The binder covered a mostly β-strand surface of Jacalin-related lectin 2 from Arabidopsis thaliana, where exposed phenylalanines and aliphatic side chains lay among glutamines and serines, bordered by polar loops.

Target sequence: MEGKIKIGPVGTDYSGKKTMVDWDEGSHNGIISQIFLSHGPTGVFSIQFQFMLDDTFFLSSCHGQNTGSMFDVILLNCPHEYITGISGEYLKSDGASGPQIRSLAFATNLNQYGPFGGSSSQSSIWNHEQQFRFKLGKFRQFSGFYGTYNASGLQNIGVYLQPTIVKPTGTRNAEETESNIVLG

Starting minibinder, 94 residues: DDIEILLRQYDLRTKDGKRFVVVVTQAINPDRSAREDAPFSAWAFAMDGPAPWFEITEVRDAEEAKERVAEELARLGVVESPDDVTFTQVLPRQ

Computed backbone of the complex, before any changes:
Amino acid sequence: MEGKIKIGPVGTDYSGKKTMVDWDEGSHNGIISQIFLSHGPTGVFSIQFQFMLDDTFFLSSCHGQNTGSMFDVILLNCPHEYITGISGEYLKSDGASGPQIRSLAFATNLNQYGPFGGSSSQSSIWNHEQQFRFKLGKFRQFSGFYGTYNASGLQNIGVYLQPTIVKPTGTRNAEETESNIVLG
Amino acid sequence: DDIEILLRQYDLRTKDGKRFVVVVTQAINPDRSAREDAPFSAWAFAMDGPAPWFEITEVRDAEEAKERVAEELARLGVVESPDDVTFTQVLPRQ
Repeated sequence: MEGKIKIGPVGTDYSGKKTMVDWDEGSHNGIISQIFLSHGPTGVFSIQFQFMLDDTFFLSSCHGQNTGSMFDVILLNCPHEYITGISGEYLKSDGASGPQIRSLAFATNLNQYGPFGGSSSQSSIWNHEQQFRFKLGKFRQFSGFYGTYNASGLQNIGVYLQPTIVKPTGTRNAEETESNIVLG
Repeated sequence: DDIEILLRQYDLRTKDGKRFVVVVTQAINPDRSAREDAPFSAWAFAMDGPAPWFEITEVRDAEEAKERVAEELARLGVVESPDDVTFTQVLPRQ
């Protein structure tokens, strides 16, 4: 992953545990065109990506358990629409009683998608959930996601950023101040 | 490497309003080039509620993919007949 900035993950870090599966969608350098999510009231069970590379569309493997009561597809207007942020809620616990990623939402330059998964407003355990927001900013290009899952679903998630965005000649980005990565 | 080339994507709607995303894919070589001798796969994802997710393998082309997905939905009892579905192509864009 030469030159990429790894942010996160949020959620429980079980890397290296026998029952955990690491996944990494940061090495292909494709532009995400769709995100497939299996989810429900207890959280996000799986995530899967469609991306475009060299004018060809590809479908990643499914990262997690495709067992949620809801399935949603985020269809981006690729290549004109791109992800500028990701947010959601997670539980910080060592239990295996469900997905630790409870909800996900995605922002693009054009739209807001989600939240998908559980709602903190519906639970008597809402004080146990932690919120997060990665705002990717205008000057750093998003280049992928990574995370882990187990039999209960998605356990953590993080992002990769490119180190530098080449700006068009003659433009200035007056709003460069909102790169805000919130962990925890 | 579990990544596959996406050949086609459809929205599928049943007569009673259920929605599915259907994708048709082909395996790739390690260098991400198409395995031109590989048969296609079709995948169906239910958009509404807990419904079967399934893969159909050994598909010759996109028209067979659509036929076999519709037949599988009928076999699973999601529709009464394979004719009770409508496909709308999402990718490639028309």

In the starting design, binder Glu4 and Leu6, on the first strand, formed backbone hydrogen bonds with target Leu59 and Phe57, while the second and third strands faced target Phe36, Phe71 and Val73. All structures, and every verdict on whether binding rose, fell or held, came from computation rather than experiment.

The first variant combined I3P, V23L and V59I, and its predicted binding was weaker than that of the start. Binder Ile3 had rested against target Phe51 and Phe58, binder Val23 only grazed the target, and binder Val59 made no consistent contact. The variant could not be placed reliably. Proline may have cost the hydrophobic contact just ahead of the first strand, but its effect was not isolated.

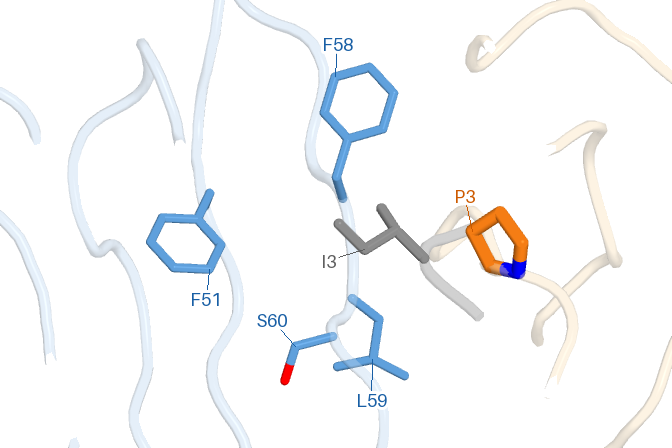
The I3P site with target Phe51, Phe58, Leu59 and Ser60, showing the old side chain in gray, the new one in orange and target residues in blue. Dashes in these pictures mark polar contacts in a single prediction; the discussion ignores those that don't recur across predictions.

W53T, also made on the starting design, probably had a negative predicted effect. Binder Trp53 lay in a loop against target Asn66, and with threonine there the binding mode became uncertain. A small side chain presumably could not replace the broad face of the indole.

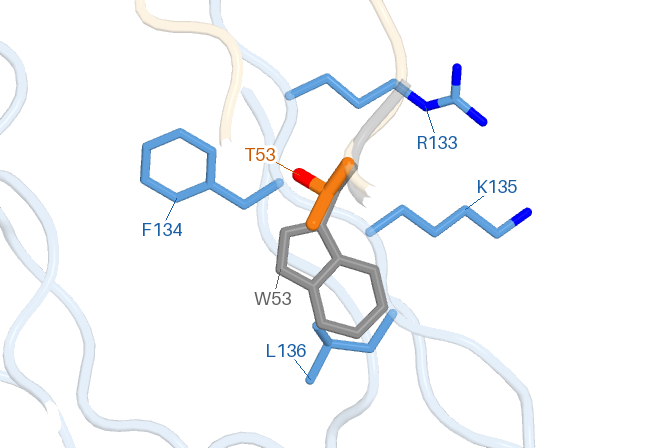
W53T, with the old binder superposed on the new pose, near target Arg133, Phe134, Lys135 and Leu136.

V23M was predicted to boost binding greatly and became the running best. From the binder's second strand, valine had scarcely reached target Phe36 and Leu59, whereas methionine settled against both. Binder Phe45 also gained contact with target Asn66. The longer, flexible side chain appeared to fill a hydrophobic gap that valine had left open.

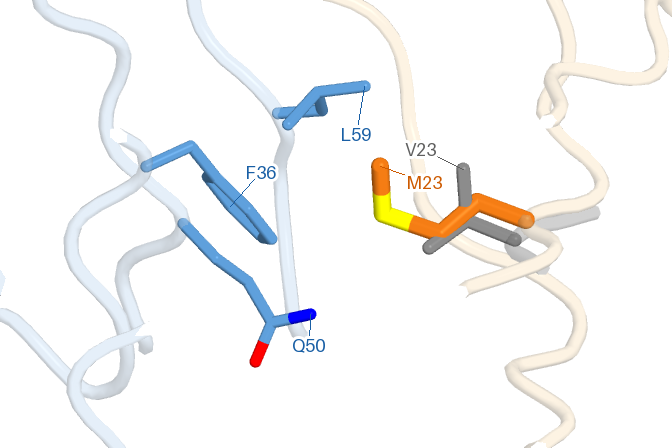
V23M beside target Phe36, Gln50 and Leu59.

With M23I at the same position, predicted binding was much weaker. The model no longer found a dependable arrangement for the complex. Isoleucine is amply hydrophobic but, like valine, branches at the β-carbon, which suggested that reaching target Phe36 and Leu59 was a matter of shape. Methionine stayed.

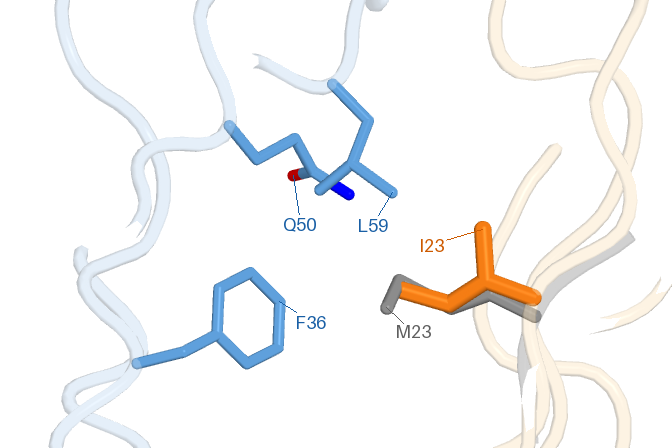
M23I beside target Phe36, Gln50 and Leu59.

Together, Q9N, R32K and R93Y were predicted to diminish binding. Binder Asn9 kept the hydrogen bonds to target Gln34 and Gln50. Lys32, in a binder loop, still met target Leu53 and Phe58 but lost the arginine's contact with His28. Binder Tyr93 engaged target Phe57 and hydrogen-bonded to the backbone of target Cys78, and binder Leu91 and Pro92 added contacts too. The shorter side chains at 9 or 32 may have fitted less well, but the contacts did not clearly explain the decline.

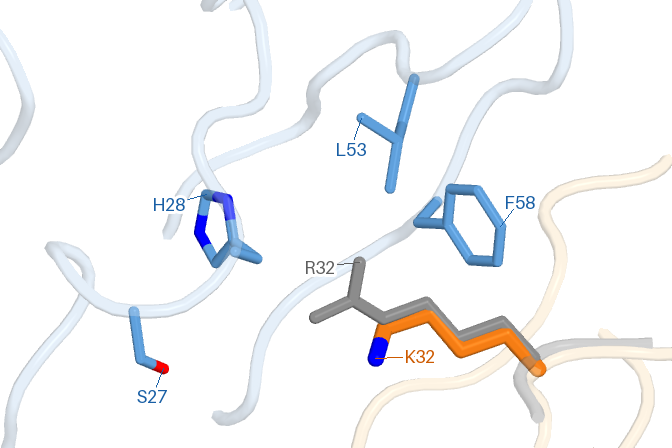
The R32K site with target Ser27, His28, Leu53 and Phe58.

V21L left predicted binding about the same and was not kept. On the binder's second strand, valine had been at the fringe of target Phe36 and Val73, and leucine made fuller contact with Phe36. Elsewhere, binder Arg32 gained a hydrogen bond to the backbone of target Ser27, while binder Ile3 parted from target Phe58. The gains and the loss may have canceled.

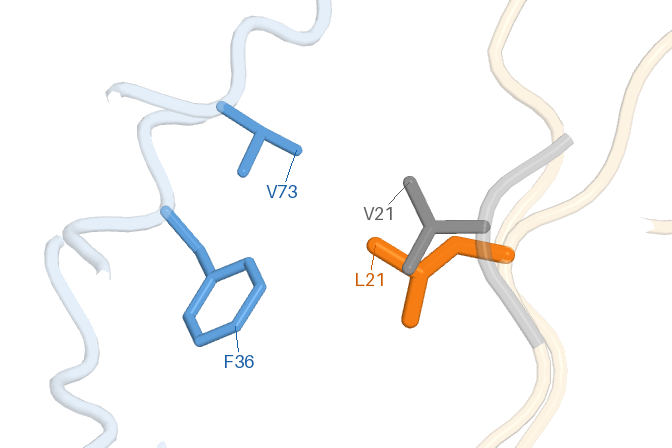
V21L next to target Phe36 and Val73.

The predicted effect of Q9L, M23L and W43F was strongly negative. No convincing placement emerged. Leucine at binder position 9 could not supply the glutamine's hydrogen bonds to target Gln34 and Gln50, a plausible cause. However, the other substitutions altered binder Met23 and Trp43, both near target Leu59, so the loss could not be assigned to any one.

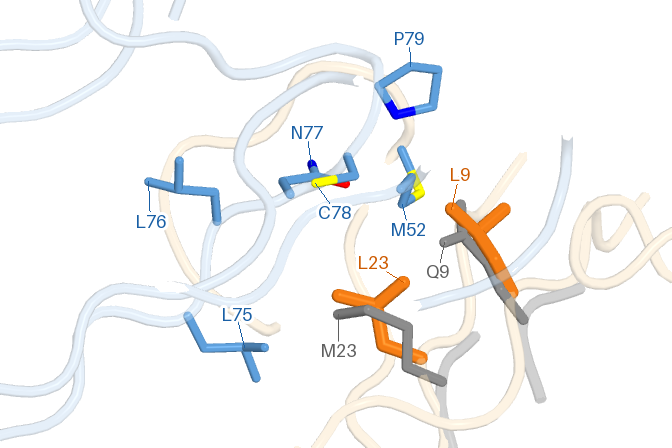
M23L and Q9L, with the old binder superposed on the new pose, near target Met52 and Leu75 through Pro79.

R32Y made predicted binding much stronger and joined V23M in the running best. The tyrosine retained the arginine's contacts with target His28, Leu53 and Phe58 and added Phe51. An aromatic ring likely suited this largely nonpolar cluster better than a charged group did. The binder also shifted: its Phe45 exchanged target Asn66 and Phe71 for Phe36 and Gln48, its Val21 met target Val73, and its Leu6 left target Gln50. Some of the benefit may have come from this reseating.

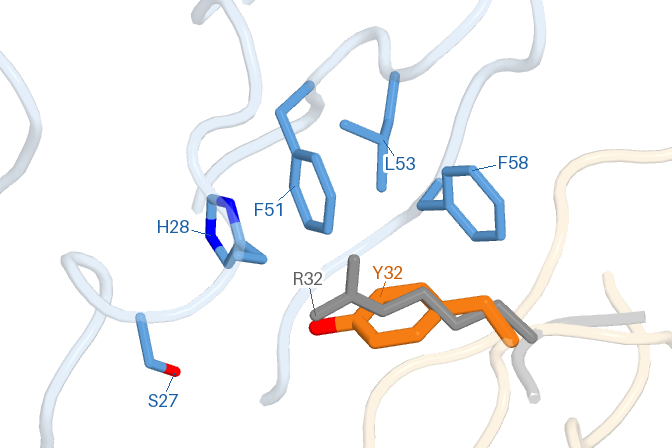
R32Y among target Ser27, His28, Phe51, Leu53 and Phe58.

A46G was predicted to diminish binding sharply. Binder Ala46, on the third strand, had only skimmed target Phe71, Asp72 and Val73, yet the glycine variant had no well-defined position on the target. So little contact hardly accounted for the loss. Glycine is a poor strand former and may have loosened the backbone between binder Phe45 and Met47.

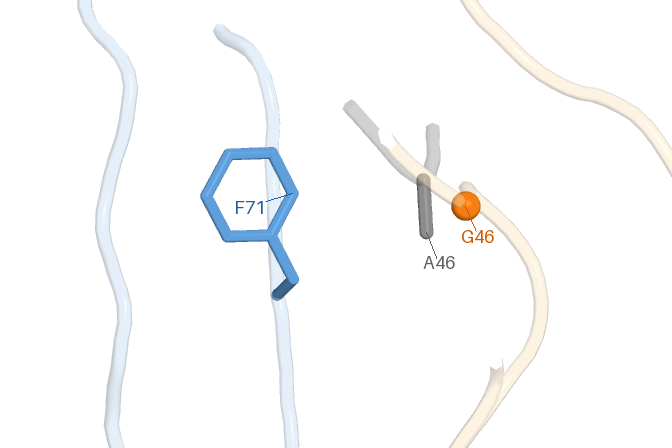
A46G near target Phe71.

For W43L, P52A and W53L combined, predicted binding was weaker. Binder Leu43 only brushed target Leu59, where tryptophan had sat firmly, and binder Ala52 lost the proline's contact with target Phe71. Binder Trp53 had by now spanned target Cys62, Asn66 and Phe71, with hydrogen bonds to Asn66, but leucine kept only a simple contact with Asn66. New hydrogen bonds from the binder's N-terminus to target Ser61 evidently did not compensate for the smaller side chains.

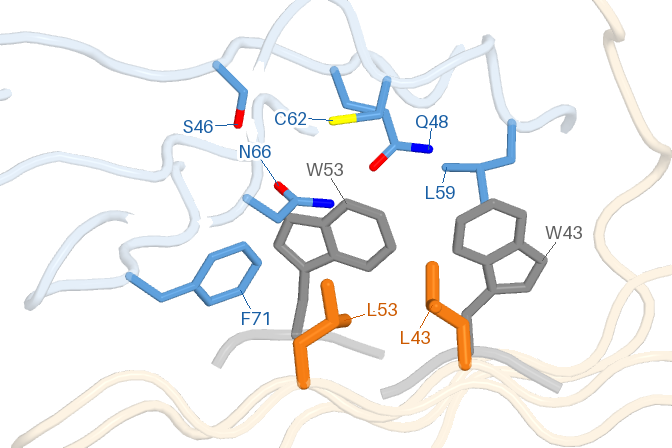
W53L and W43L with target Ser46, Gln48, Leu59, Cys62, Asn66 and Phe71.

A variant carrying M23Y, W43I and A46Y had a large negative predicted effect. Its placement was too uncertain to interpret. Tyrosine might have crowded the space that binder Met23 occupied against target Phe36 and Leu59, or been too bulky in place of binder Ala46, while isoleucine might have fallen short of target Leu59. These possibilities could not be separated.

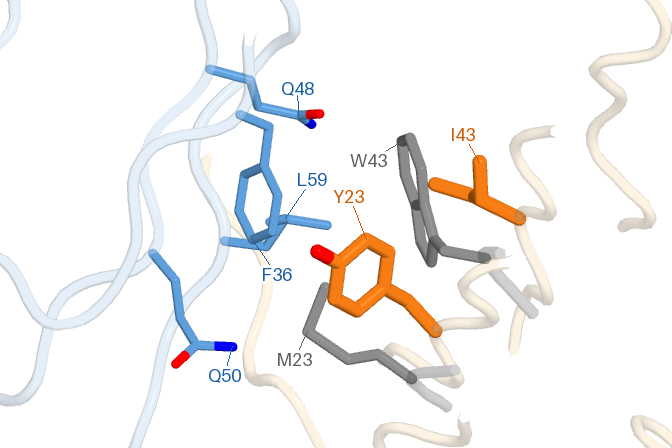
M23Y and W43I with target Phe36, Gln48, Gln50 and Leu59.

With D2L, predicted binding was far weaker. Binder Asp2 had lain loosely beside target Leu59, Ser60 and Ser61. Leucine gained a backbone hydrogen bond with Ser61, but distant contacts rearranged: binder Tyr32 lost target His28, binder Met47 lost its packing with target Val73, and binder Phe45 moved from target Gln48 to Val73. A hydrophobic residue at this polar edge may have disturbed the overall fit, though the size of the loss remained unexplained.

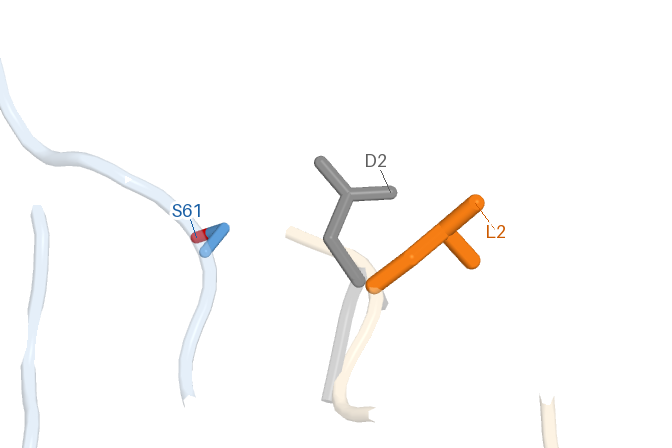
D2L next to target Ser61.

T25F was predicted to diminish binding severely. Binder Thr25, on the second strand, had already been in contact with target Leu59, as had binder Met23 and Trp43. With phenylalanine, no trustworthy complex was modeled, perhaps because there was no room for a ring.

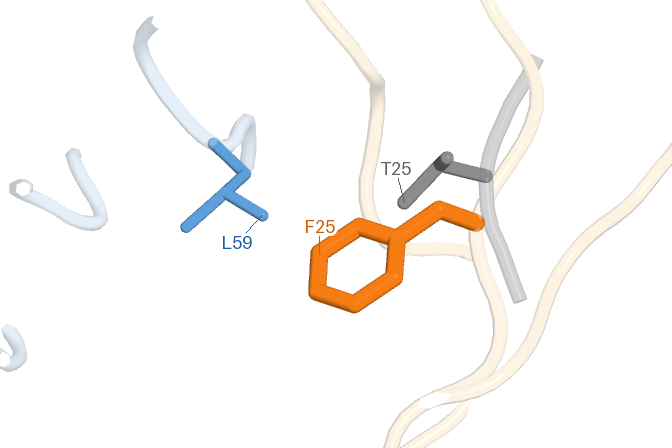
T25F next to target Leu59.

The predicted effect of M47K was roughly neutral, and methionine was retained. In the loop after the third strand, binder Met47 had leaned against target Val73 and Leu75 and shared a backbone hydrogen bond with Val73. Lysine made only glancing contact, and the backbone bond from binder Gly49 to target Phe71 also went. New contacts, including binder Phe45 with target Phe71 and binder Pro50 with target Ser69, may have offset the losses.

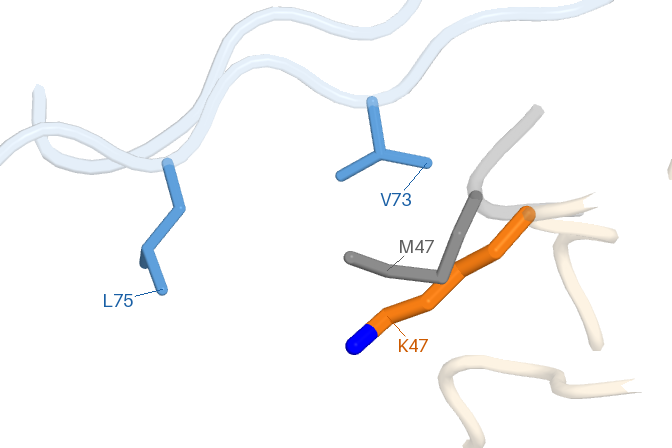
M47K with target Val73 and Leu75.

Combining Q9T, F45S and A51F made predicted binding much weaker than that of the running best. Binder Gln9 had hydrogen-bonded to target Gln34 and Gln50, binder Phe45 had rested on target Phe36 and Gln48, and binder Ala51 had just reached target Phe71. The variant settled into no clear binding mode. Threonine may have been too short to reach the glutamines, serine too small to replace the ring, or the new phenylalanine too bulky for its loop, but none was tested alone.

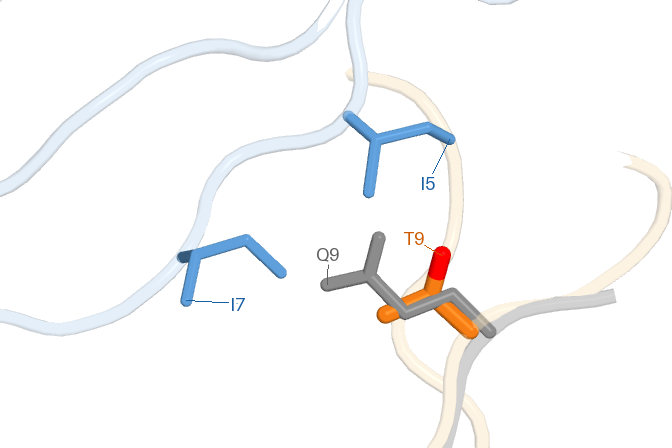
Q9T, with the old binder superposed on the new pose, near target Ile5 and Ile7.

R8Y, M23L and D48K together had a positive predicted effect, and all were kept. Binder Leu23 contacted target Phe36 and Leu59 as methionine had. Binder position 8 stayed out of steady contact, and binder Lys48, like the aspartate, remained at the margin of target Phe71 and Asp72. Binder Pro50 gained target Met70, while binder Pro52 lost target Phe71. Lysine might have relieved repulsion from target Asp72, but no single substitution could be credited. Leucine was tolerated at 23 here, suggesting that the earlier variants containing it suffered from their other substitutions or their different background.

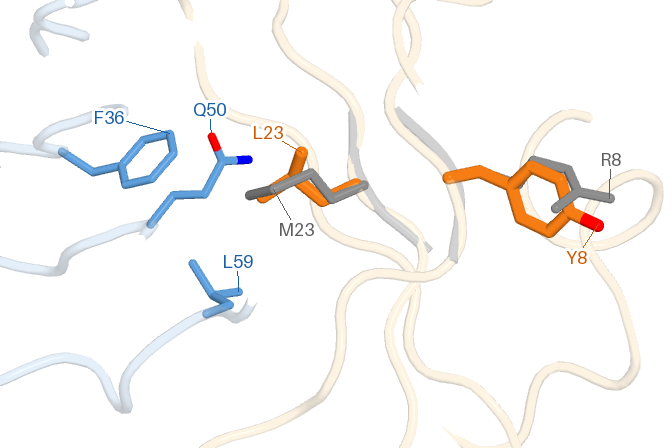
M23L and R8Y, with target Phe36, Gln50 and Leu59.

This variant was the best overall. It differed from the start by R8Y, V23L, R32Y and D48K, its interface was modeled with confidence, and its predicted binding was far stronger than that of the starting design.

Final sequence: DDIEILLYQYDLRTKDGKRFVVLVTQAINPDYSAREDAPFSAWAFAMKGPAPWFEITEVRDAEEAKERVAEELARLGVVESPDDVTFTQVLPRQ

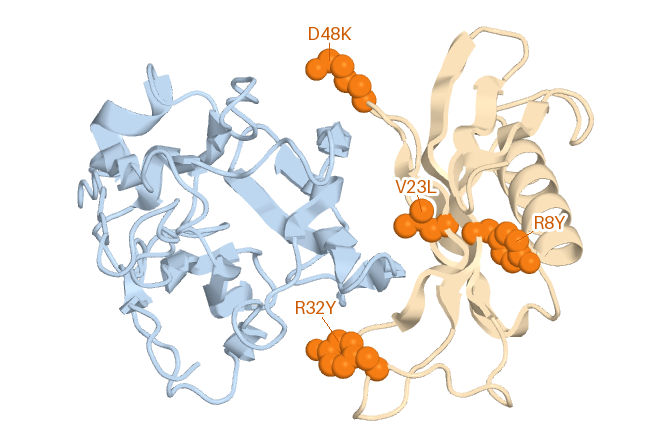
The whole final complex, with the target in pale blue, the binder in pale orange and side chains that differ from the start as orange spheres.

Taken together, the predictions favored a binder that paired its backbone with the target in separate places, through Glu4 and Leu6 to target Leu59 and Phe57, and through Met47 and Gly49 to target Val73 and Phe71. The clearest side-chain preferences were at binder positions 23 and 32. Position 23 did best with an aliphatic residue lacking a β-branch, methionine or, in the final combination, leucine, against target Phe36 and Leu59. Position 32 did best with tyrosine against target His28, Leu53 and Phe58. Tryptophan at 53 was probably preferred beside target Asn66. Binder Ile3, Trp43 and Phe45 supplied further nonpolar contact, and Gln9 a polar partner for target Gln34 and Gln50, although these were changed only in combinations.

The predictions disfavored valine or isoleucine at binder position 23, a bulky ring at 25, glycine at 46 and leucine at 2, as well as shrinking several interface side chains at once.